# Fitting a nanobody to the strands and loops of a STAS domain

A protein surface that mixes hydrophobic and charged side chains poses an awkward problem. Covering the hydrophobic groups is favorable, but it also strips water from their charged neighbors, which then need new partners. The target here, a STAS domain-containing protein from Actinomycetes, presented such a surface, with valines and a leucine lying among aspartates, arginines and threonines.

Target sequence: MESEPVLLEVRRRGAVVTLLGEVDLNTSDLLRSELALACAFGDGLGDVVIDFTDLTFIGSTGLHVLIETATGLRERRLVLLGGGWAVYVVNLLGLTLQYPNIVVDT

Starting nanobody: QVQLQESGGGLVQAGGSLRLSCTTSGFTDYIYKVSWFRQAPGEEREFVGRILLLSGSTRYADSVKGRFTISRDNAKNTFYLQMNSLKTEDTAVYYCAAKDYARGVTYWGQGTQVTVSS

The two are predicted to dock like this:
């Protein structure tokens, strides 16, 4: 059997996390750890930003990470940049599951 | 202190090309998006396009897709708007803007006039 390649690359600069590839059961812990660093950046008062431009998939374990992040941010916003997955996530979590601090910015 | 200054505007004939520059200084670690807007007299400011600073991803208004291109030169702290196949309806003052995600504020340049004659 071939070993599976890494399906997610995460790049972080300050409070911005850029996702390339897939967030699933096997890669959600990487996303969680990078978002924790983004949340702690600076004085902890600004938006935390995720760039969805190169995201190809996000499953339920990834959505749980976003929920955890948004809950821990309290009044701070989790801003999803770019891509159709950003709109999908905001519609799902913001409207249906009541996480109003998850917003989209295209 | 965040500053943006547009340059490169002028008079150009329809079908022609023009490149605008947006020279920047004082960007914080919370600025992740630079946008171009335009405003014709008596009209509301119109989105033209934007670039995301980490990914380099661009997005454009439908009215300019395929004709306008945003790029950056990190060494010169400069963003460009390349405008090709210009039309008279592209006549406007063009602004660049940077969004600061720590404060939710947008910093604007003073604008540069582009006039497209037939």
């Amino acid at each position: 059997m071939e070993s599976e390649p890494v399906l997610l690359e995460v790049r972080r600069r300050g409070a911005v996390v850029t996702l390339l590839g897939e967030v699933d059961l096997n890669t959600s812990d990487l996303l969680r750890s990078e978002l924790a660093l983004a949340c702690a950046f600076g004085d902890g008062l600004g938006d935390v930003v995720i760039d969805f431009t190169d995201l190809t998939f996000i499953g339920s374990t990834g959505l749980h990470v976003l929920i955890e992040t948004a809950t821990g941010l309290r009044e701070r916003r989790l801003v999803l940049l770019g891509g159709g997955w950003a709109v999908y996530v905001v519609n799902l979590l913001g409207l249906t599951l009541q996480y109003p601090n998850i917003v989209v910015d295209t | 202190q965040v500053q943006l200054q547009e340059s490169g505007g002028g008079l150009v004939q329809a079908g022609g090309s023009l490149r605008l520059s947006c020279t920047t200084s004082g960007f914080t670690d919370y600025i992740y998006k630079v946008s171009w807007f335009r405003q014709a007299p008596g009209e509301e400011r119109e989105f033209v396009g934007r670039i995301l600073l980490l990914s380099g991803s661009t997005r454009y208004a439908d009215s300019v897709k395929g004709r306008f291109t945003i790029s950056r030169d990190n060494a010169k702290n400069t963003f460009y708007l390349q405008m090709n196949s210009l039309k008279t309806e592209d006549t406007a003052v063009y602004y660049c803007a940077a969004k600061d995600y720590a404060r939710g504020v947008t910093y604007w340049g003073q604008g540069t006039q582009v006039t497209v004659s037939s």

All structures and binding outcomes below were predicted by computer, and none came from an experiment. Residues are numbered sequentially along each chain, without an antibody numbering scheme. Each mutant was made from, and compared with, the incumbent, meaning the best design up to that point.

## S55->R

The CDR2 mutation S55->R gave a large predicted loss. The serine had hydrogen-bonded to target D51, whereas the mutant could not be placed reliably on the target. Arginine can pair with aspartate, so the likelier difficulty was its size.

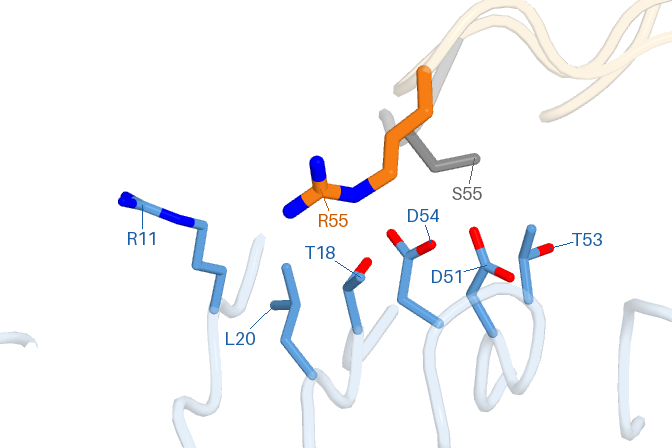
S55->R is shown near target T18, D51 and T53, with the old side chain gray, the new one orange and target residues blue. The close-ups each come from a single predicted structure, whose polar contacts are dashed; the description keeps to bonds found in a majority of the models.

## R50->N

A predicted loss followed R50->N, also in CDR2. The arginine had hydrogen-bonded to the backbone of target T106, and with asparagine no dependable binding mode emerged. The shorter side chain may have lacked the reach.

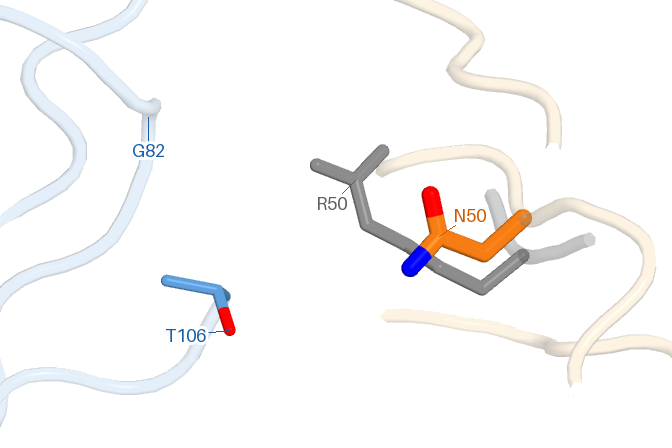
R50->N is shown beside target G82 and T106.

## Y30->K and G104->S

Combining Y30->K in CDR1 with G104->S in CDR3 brought a predicted gain, and this mutant became the incumbent. Y30 had rested against target F41, which K30 only grazed. G104 had made no lasting contact, while S104 hydrogen-bonded to target D47. Elsewhere, binder Y32 traded contact with target V16 for a hydrogen bond to D105, and binder L54 reached target T18. The new serine bond was a plausible contributor, but neither mutation was tested alone.

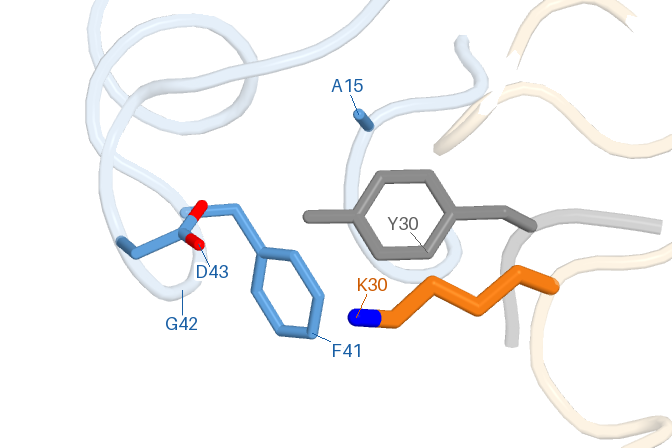
Y30->K is shown near target F41, G42 and D43.

## Y101->I

In CDR3, Y101->I caused a large predicted loss. The tyrosine had lain against target A15 and V16, with its backbone hydrogen-bonded to that of D47. Isoleucine kept these contacts and added packing against target G46 and D47. However, binder S104 lost its bond to D47, and binder R103, while bonding to the backbone of target E75, came near the like-charged target R77. These shifts in the loop may have outweighed the extra packing.

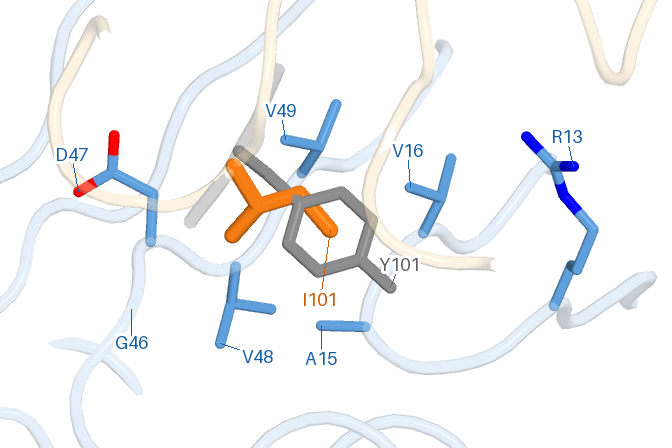
Y101->I is shown with target A15, V16, G46 and D47.

## Y32->H

Y32->H in CDR1 produced a large predicted loss. Y32 had covered target V49 and L81 and hydrogen-bonded to D105, and the mutant yielded no trustworthy complex. Histidine, smaller and more polar, was probably a poor cover for those hydrophobic strand residues.

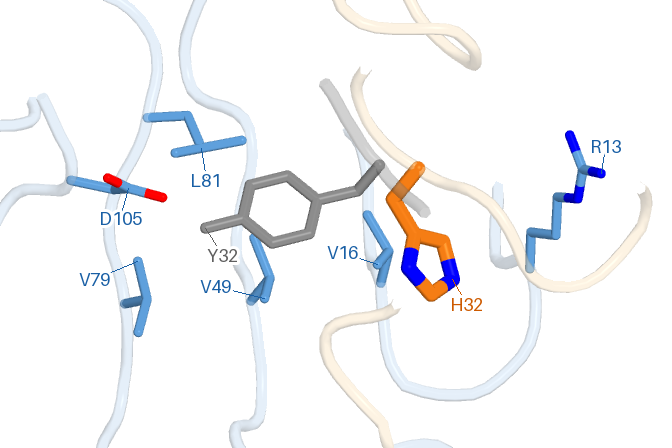
Y32->H is shown with target V49, L81 and D105.

## Y101->F and S104->T

Together, the CDR3 mutations Y101->F and S104->T led to a predicted loss. F101 kept the tyrosine's contacts and added target G14 and F41, while T104 kept the bond to target D47 and also pressed against it. The binder backbone at D29 and I31 even gained hydrogen bonds to target R13. The contacts did not explain the loss, and neither mutation could be singled out.

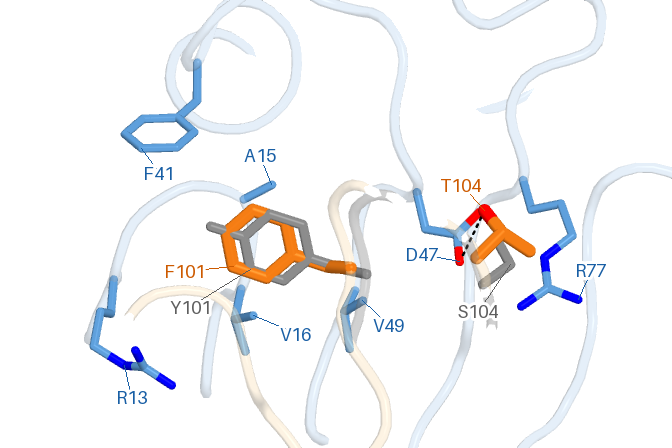
Y101->F and S104->T are shown with target A15, V16, F41 and D47.

## Y32->R

With Y32->R, the predicted loss was large. The tyrosine's contacts with target V49, L81 and D105 gave way to an uncertain placement of the whole binder. Although arginine might have paired with D105, laying a charge over valine and leucine was probably too costly.

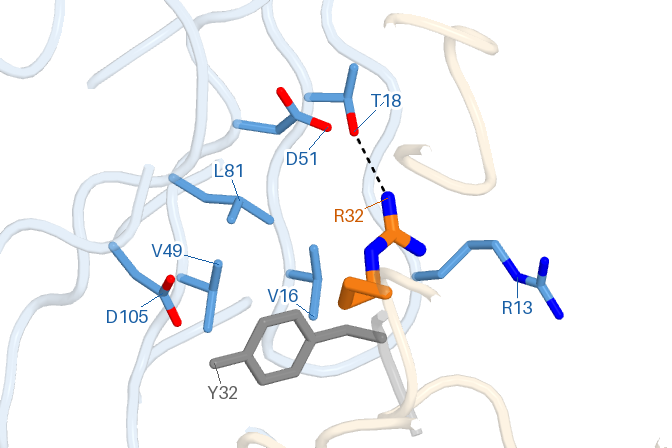
Y32->R is shown among target V49, D51, L81 and D105.

## Y32->I

Y32->I also resulted in a large predicted loss. Isoleucine contacted target V16, V49 and L81 but could not hydrogen-bond to D105, and binder L54 lost touch with target T18. Taken with histidine and arginine, this suggested that hydrophobicity alone was insufficient and that tyrosine's broad ring, perhaps with its hydroxyl, mattered.

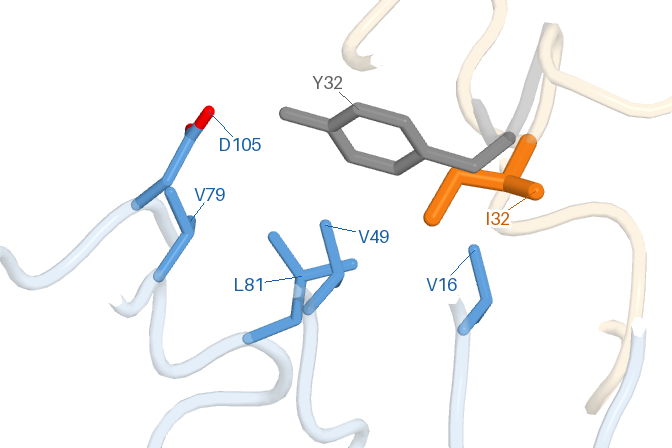
Y32->I is shown against target V16, V49 and L81.

## L52->Q

The CDR2 mutation L52->Q delivered a predicted gain and was carried forward. Leucine had leaned on target L81, whereas glutamine hydrogen-bonded to target T18 and D51. Binder R50 gained a salt bridge to D51, and framework residue F47 met target T106. Binder Y32 regained target V16 but lost its D105 bond, and binder L54 left target V16 and T18.

An amide can both donate and accept hydrogen bonds, so glutamine probably satisfied polar strand residues to which leucine had offered nothing.

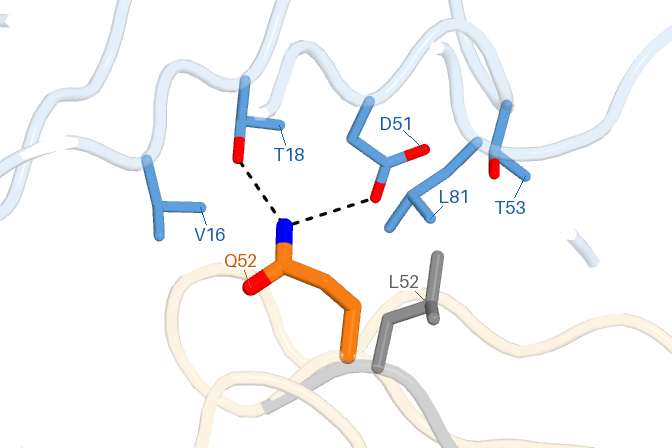
L52->Q is shown with target T18, D51 and L81.

## L54->F

L54->F in CDR2 came out as a predicted loss. Leucine had lain along target R11, R12 and R13, while phenylalanine sat on R13 and V16. Binder Q52 and S55 gained hydrogen bonds, but binder R50 lost its salt bridge to target D51, and binder Y32 and F47 parted from target V16 and T106, respectively. The larger ring may have nudged the surrounding interface into a poorer arrangement.

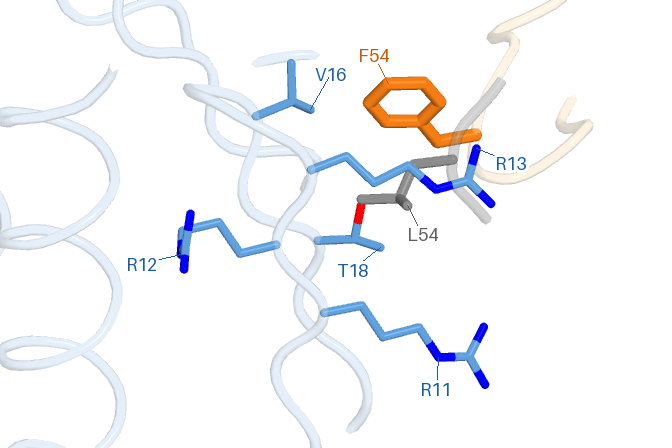
L54->F is shown beside target R11, R12, R13 and V16.

## R50->Y and K99->I

Pairing R50->Y in CDR2 with K99->I in CDR3 gave a large predicted loss. Y50 still contacted target T53 and T106 and bonded to the G82 backbone, but the salt bridge to D51 was gone, as was binder S57's bond to that aspartate. K99 had paired with target D105, despite sitting near the positive R77, and I99 found no stable partner. Removing positive charges from beside the target's aspartates was a likely cause, though each mutation's share was unknown.

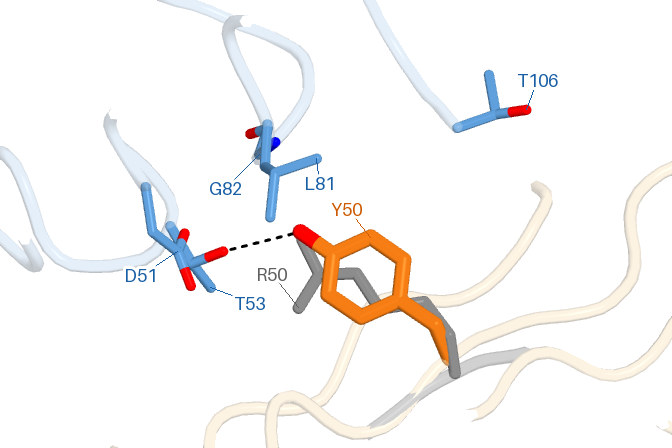
R50->Y is shown with target D51, T53, G82 and T106.

## K33->Y and Y101->I

K33->Y in CDR1, made with Y101->I in CDR3, caused a large predicted loss. K33 had touched target L81 and formed a salt bridge with D105, while Y101 had engaged target A15, V16 and D47. The mutant had no convincing bound arrangement. Because Y101->I had already been costly alone, the result said little about K33.

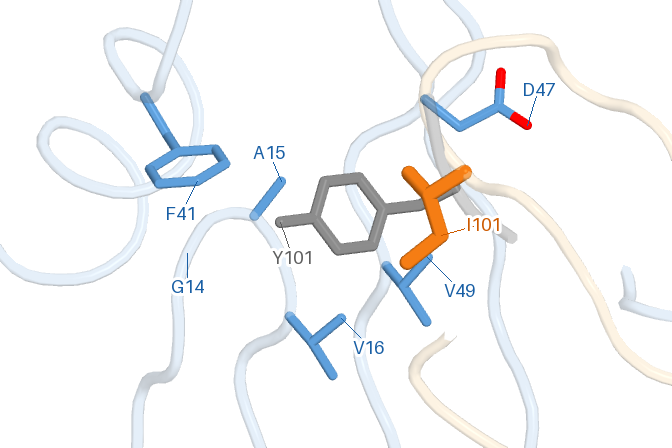
Y101->I is shown near target A15, V16 and D47.

## K30->Y

Restoring the CDR1 tyrosine with K30->Y gave a predicted gain and a new incumbent. Both side chains only brushed target F41, so the contacts offered no explanation. The result hinted that G104->S had been the useful half of the earlier pair, although the background now included Q52.

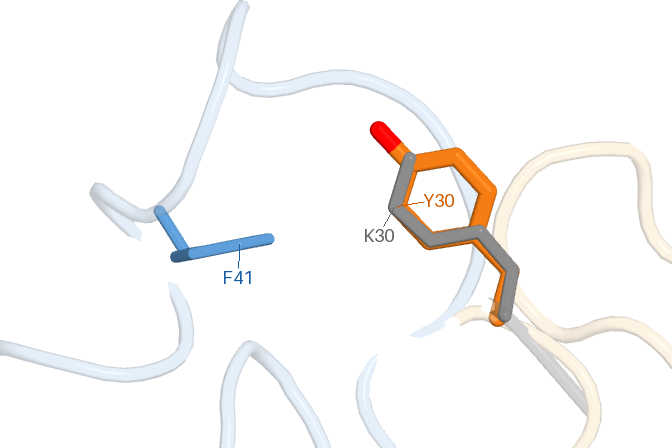
K30->Y is shown next to target F41.

## Y32->L and S55->Y

The mutant carrying Y32->L in CDR1 and S55->Y in CDR2 showed a large predicted loss. Y32 had covered target V16, V49 and L81, and S55 had sat against target T18. No reliable complex was obtained afterward. Either mutation could have been responsible, since replacing Y32 and enlarging S55 had each been unfavorable before.

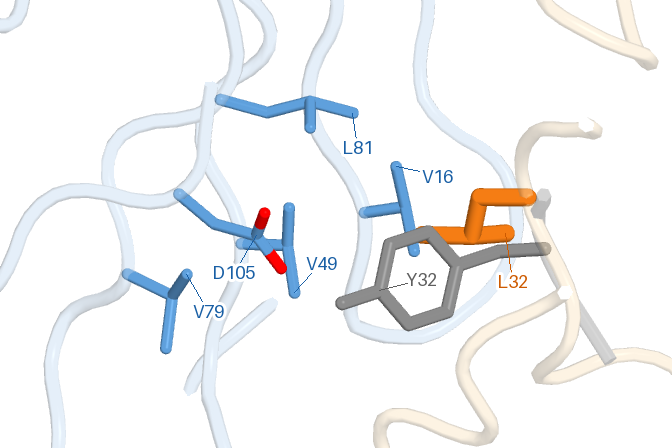
Y32->L is shown with target V16, V49 and L81.

## L54->I and Y101->R

L54->I in CDR2 and Y101->R in CDR3 left predicted binding essentially unchanged, and the incumbent stayed. I54 contacted target R13 and V16, as leucine had. R101 gave up target V16 but kept A15 and the backbone pairing with D47, adding hydrogen bonds to the L45 and D47 backbones. It also approached the positive target R76, while binder S57 and S104 lost contacts with target T53 and R77, respectively. These effects may have cancelled, and an aromatic ring at binder position 101 was apparently dispensable in this pairing.

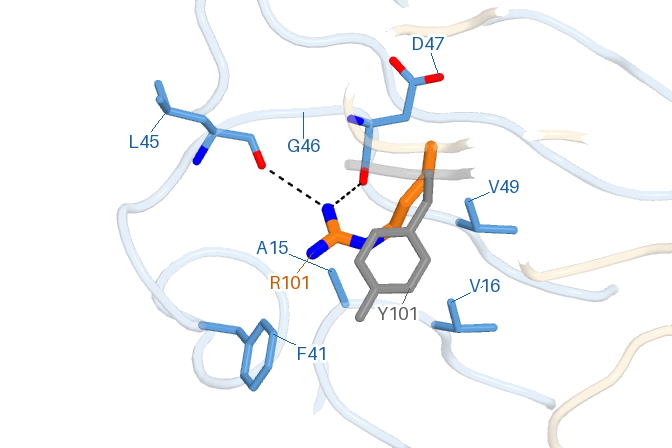
Y101->R is shown with target A15, V16, L45 and D47.

## R59->G

R59->G in CDR2 brought a large predicted loss. Arginine had rested on target G82, and glycine made no persistent contact. Binder R50 and S57 also lost their links to target D51. R59 may therefore have supported the neighboring polar network, or glycine may have loosened the backbone that carried it.

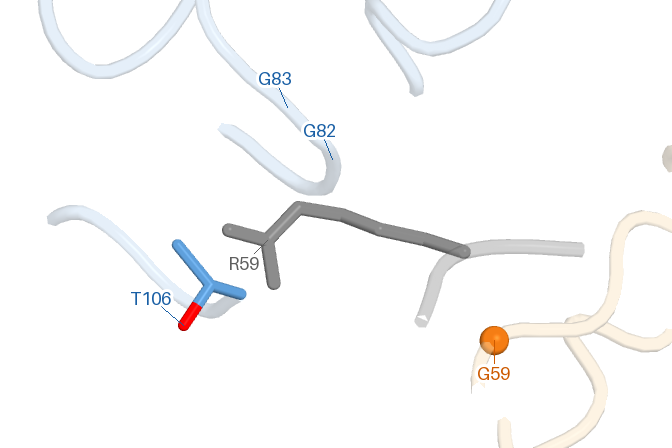
R59->G is shown near target G82, G83 and T106.

## A102->N

The CDR3 mutation A102->N made no appreciable predicted difference and was not kept. Alanine had skimmed target G46, and asparagine only skimmed D43 and G46, consistent with a position at the rim of the interface.

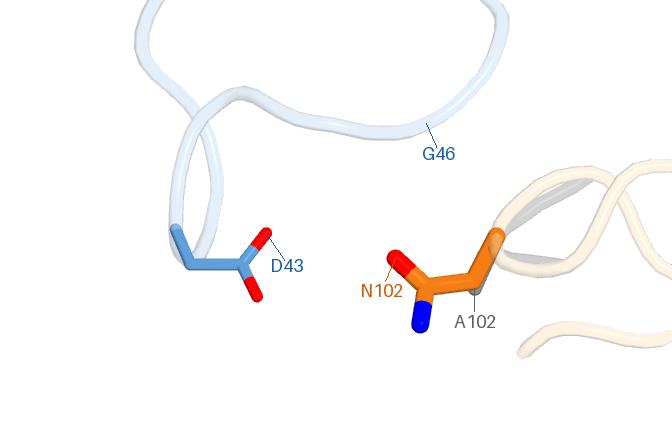
A102->N is shown beside target D43 and G46.

## The final design

The best design was the incumbent established by K30->Y. It differed from the start only by L52->Q and G104->S, yet showed a large predicted gain over it and a confidently modelled interface.

Final sequence: QVQLQESGGGLVQAGGSLRLSCTTSGFTDYIYKVSWFRQAPGEEREFVGRIQLLSGSTRYADSVKGRFTISRDNAKNTFYLQMNSLKTEDTAVYYCAAKDYARSVTYWGQGTQVTVSS

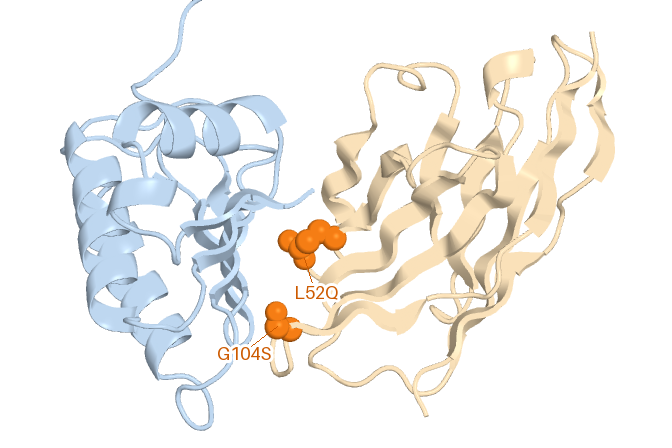
The whole final complex is shown with the target pale blue, the binder pale orange and the side chains that differ from the start as orange spheres.

## What this target wants from a binder

The predictions favored tyrosine at binder position 32, covering the hydrophobic patch of target V16, V49 and L81. Histidine, arginine and isoleucine all fell far short there.

Around target T18, D51 and T53, they favored a polar network of binder R50, Q52 and S57, with R59 alongside. A small serine suited binder position 55, and an aliphatic side chain suited 54. Binder K33 supplied a countercharge for target D105, although its contribution was never isolated.

At the target's D47 loop, the favored arrangement was backbone pairing from binder position 101 and hydrogen bonding from S104. Tyrosine served at 101 and arginine was tolerated alongside L54->I, suggesting a preference for a long side chain with a polar tip.

The predictions argued against bulk at binder position 55, phenylalanine at 54, isoleucine at 101 and removal of the arginines at 50 or 59. Extra contacts alone were a poor guide, since several mutants added them and still showed a predicted loss.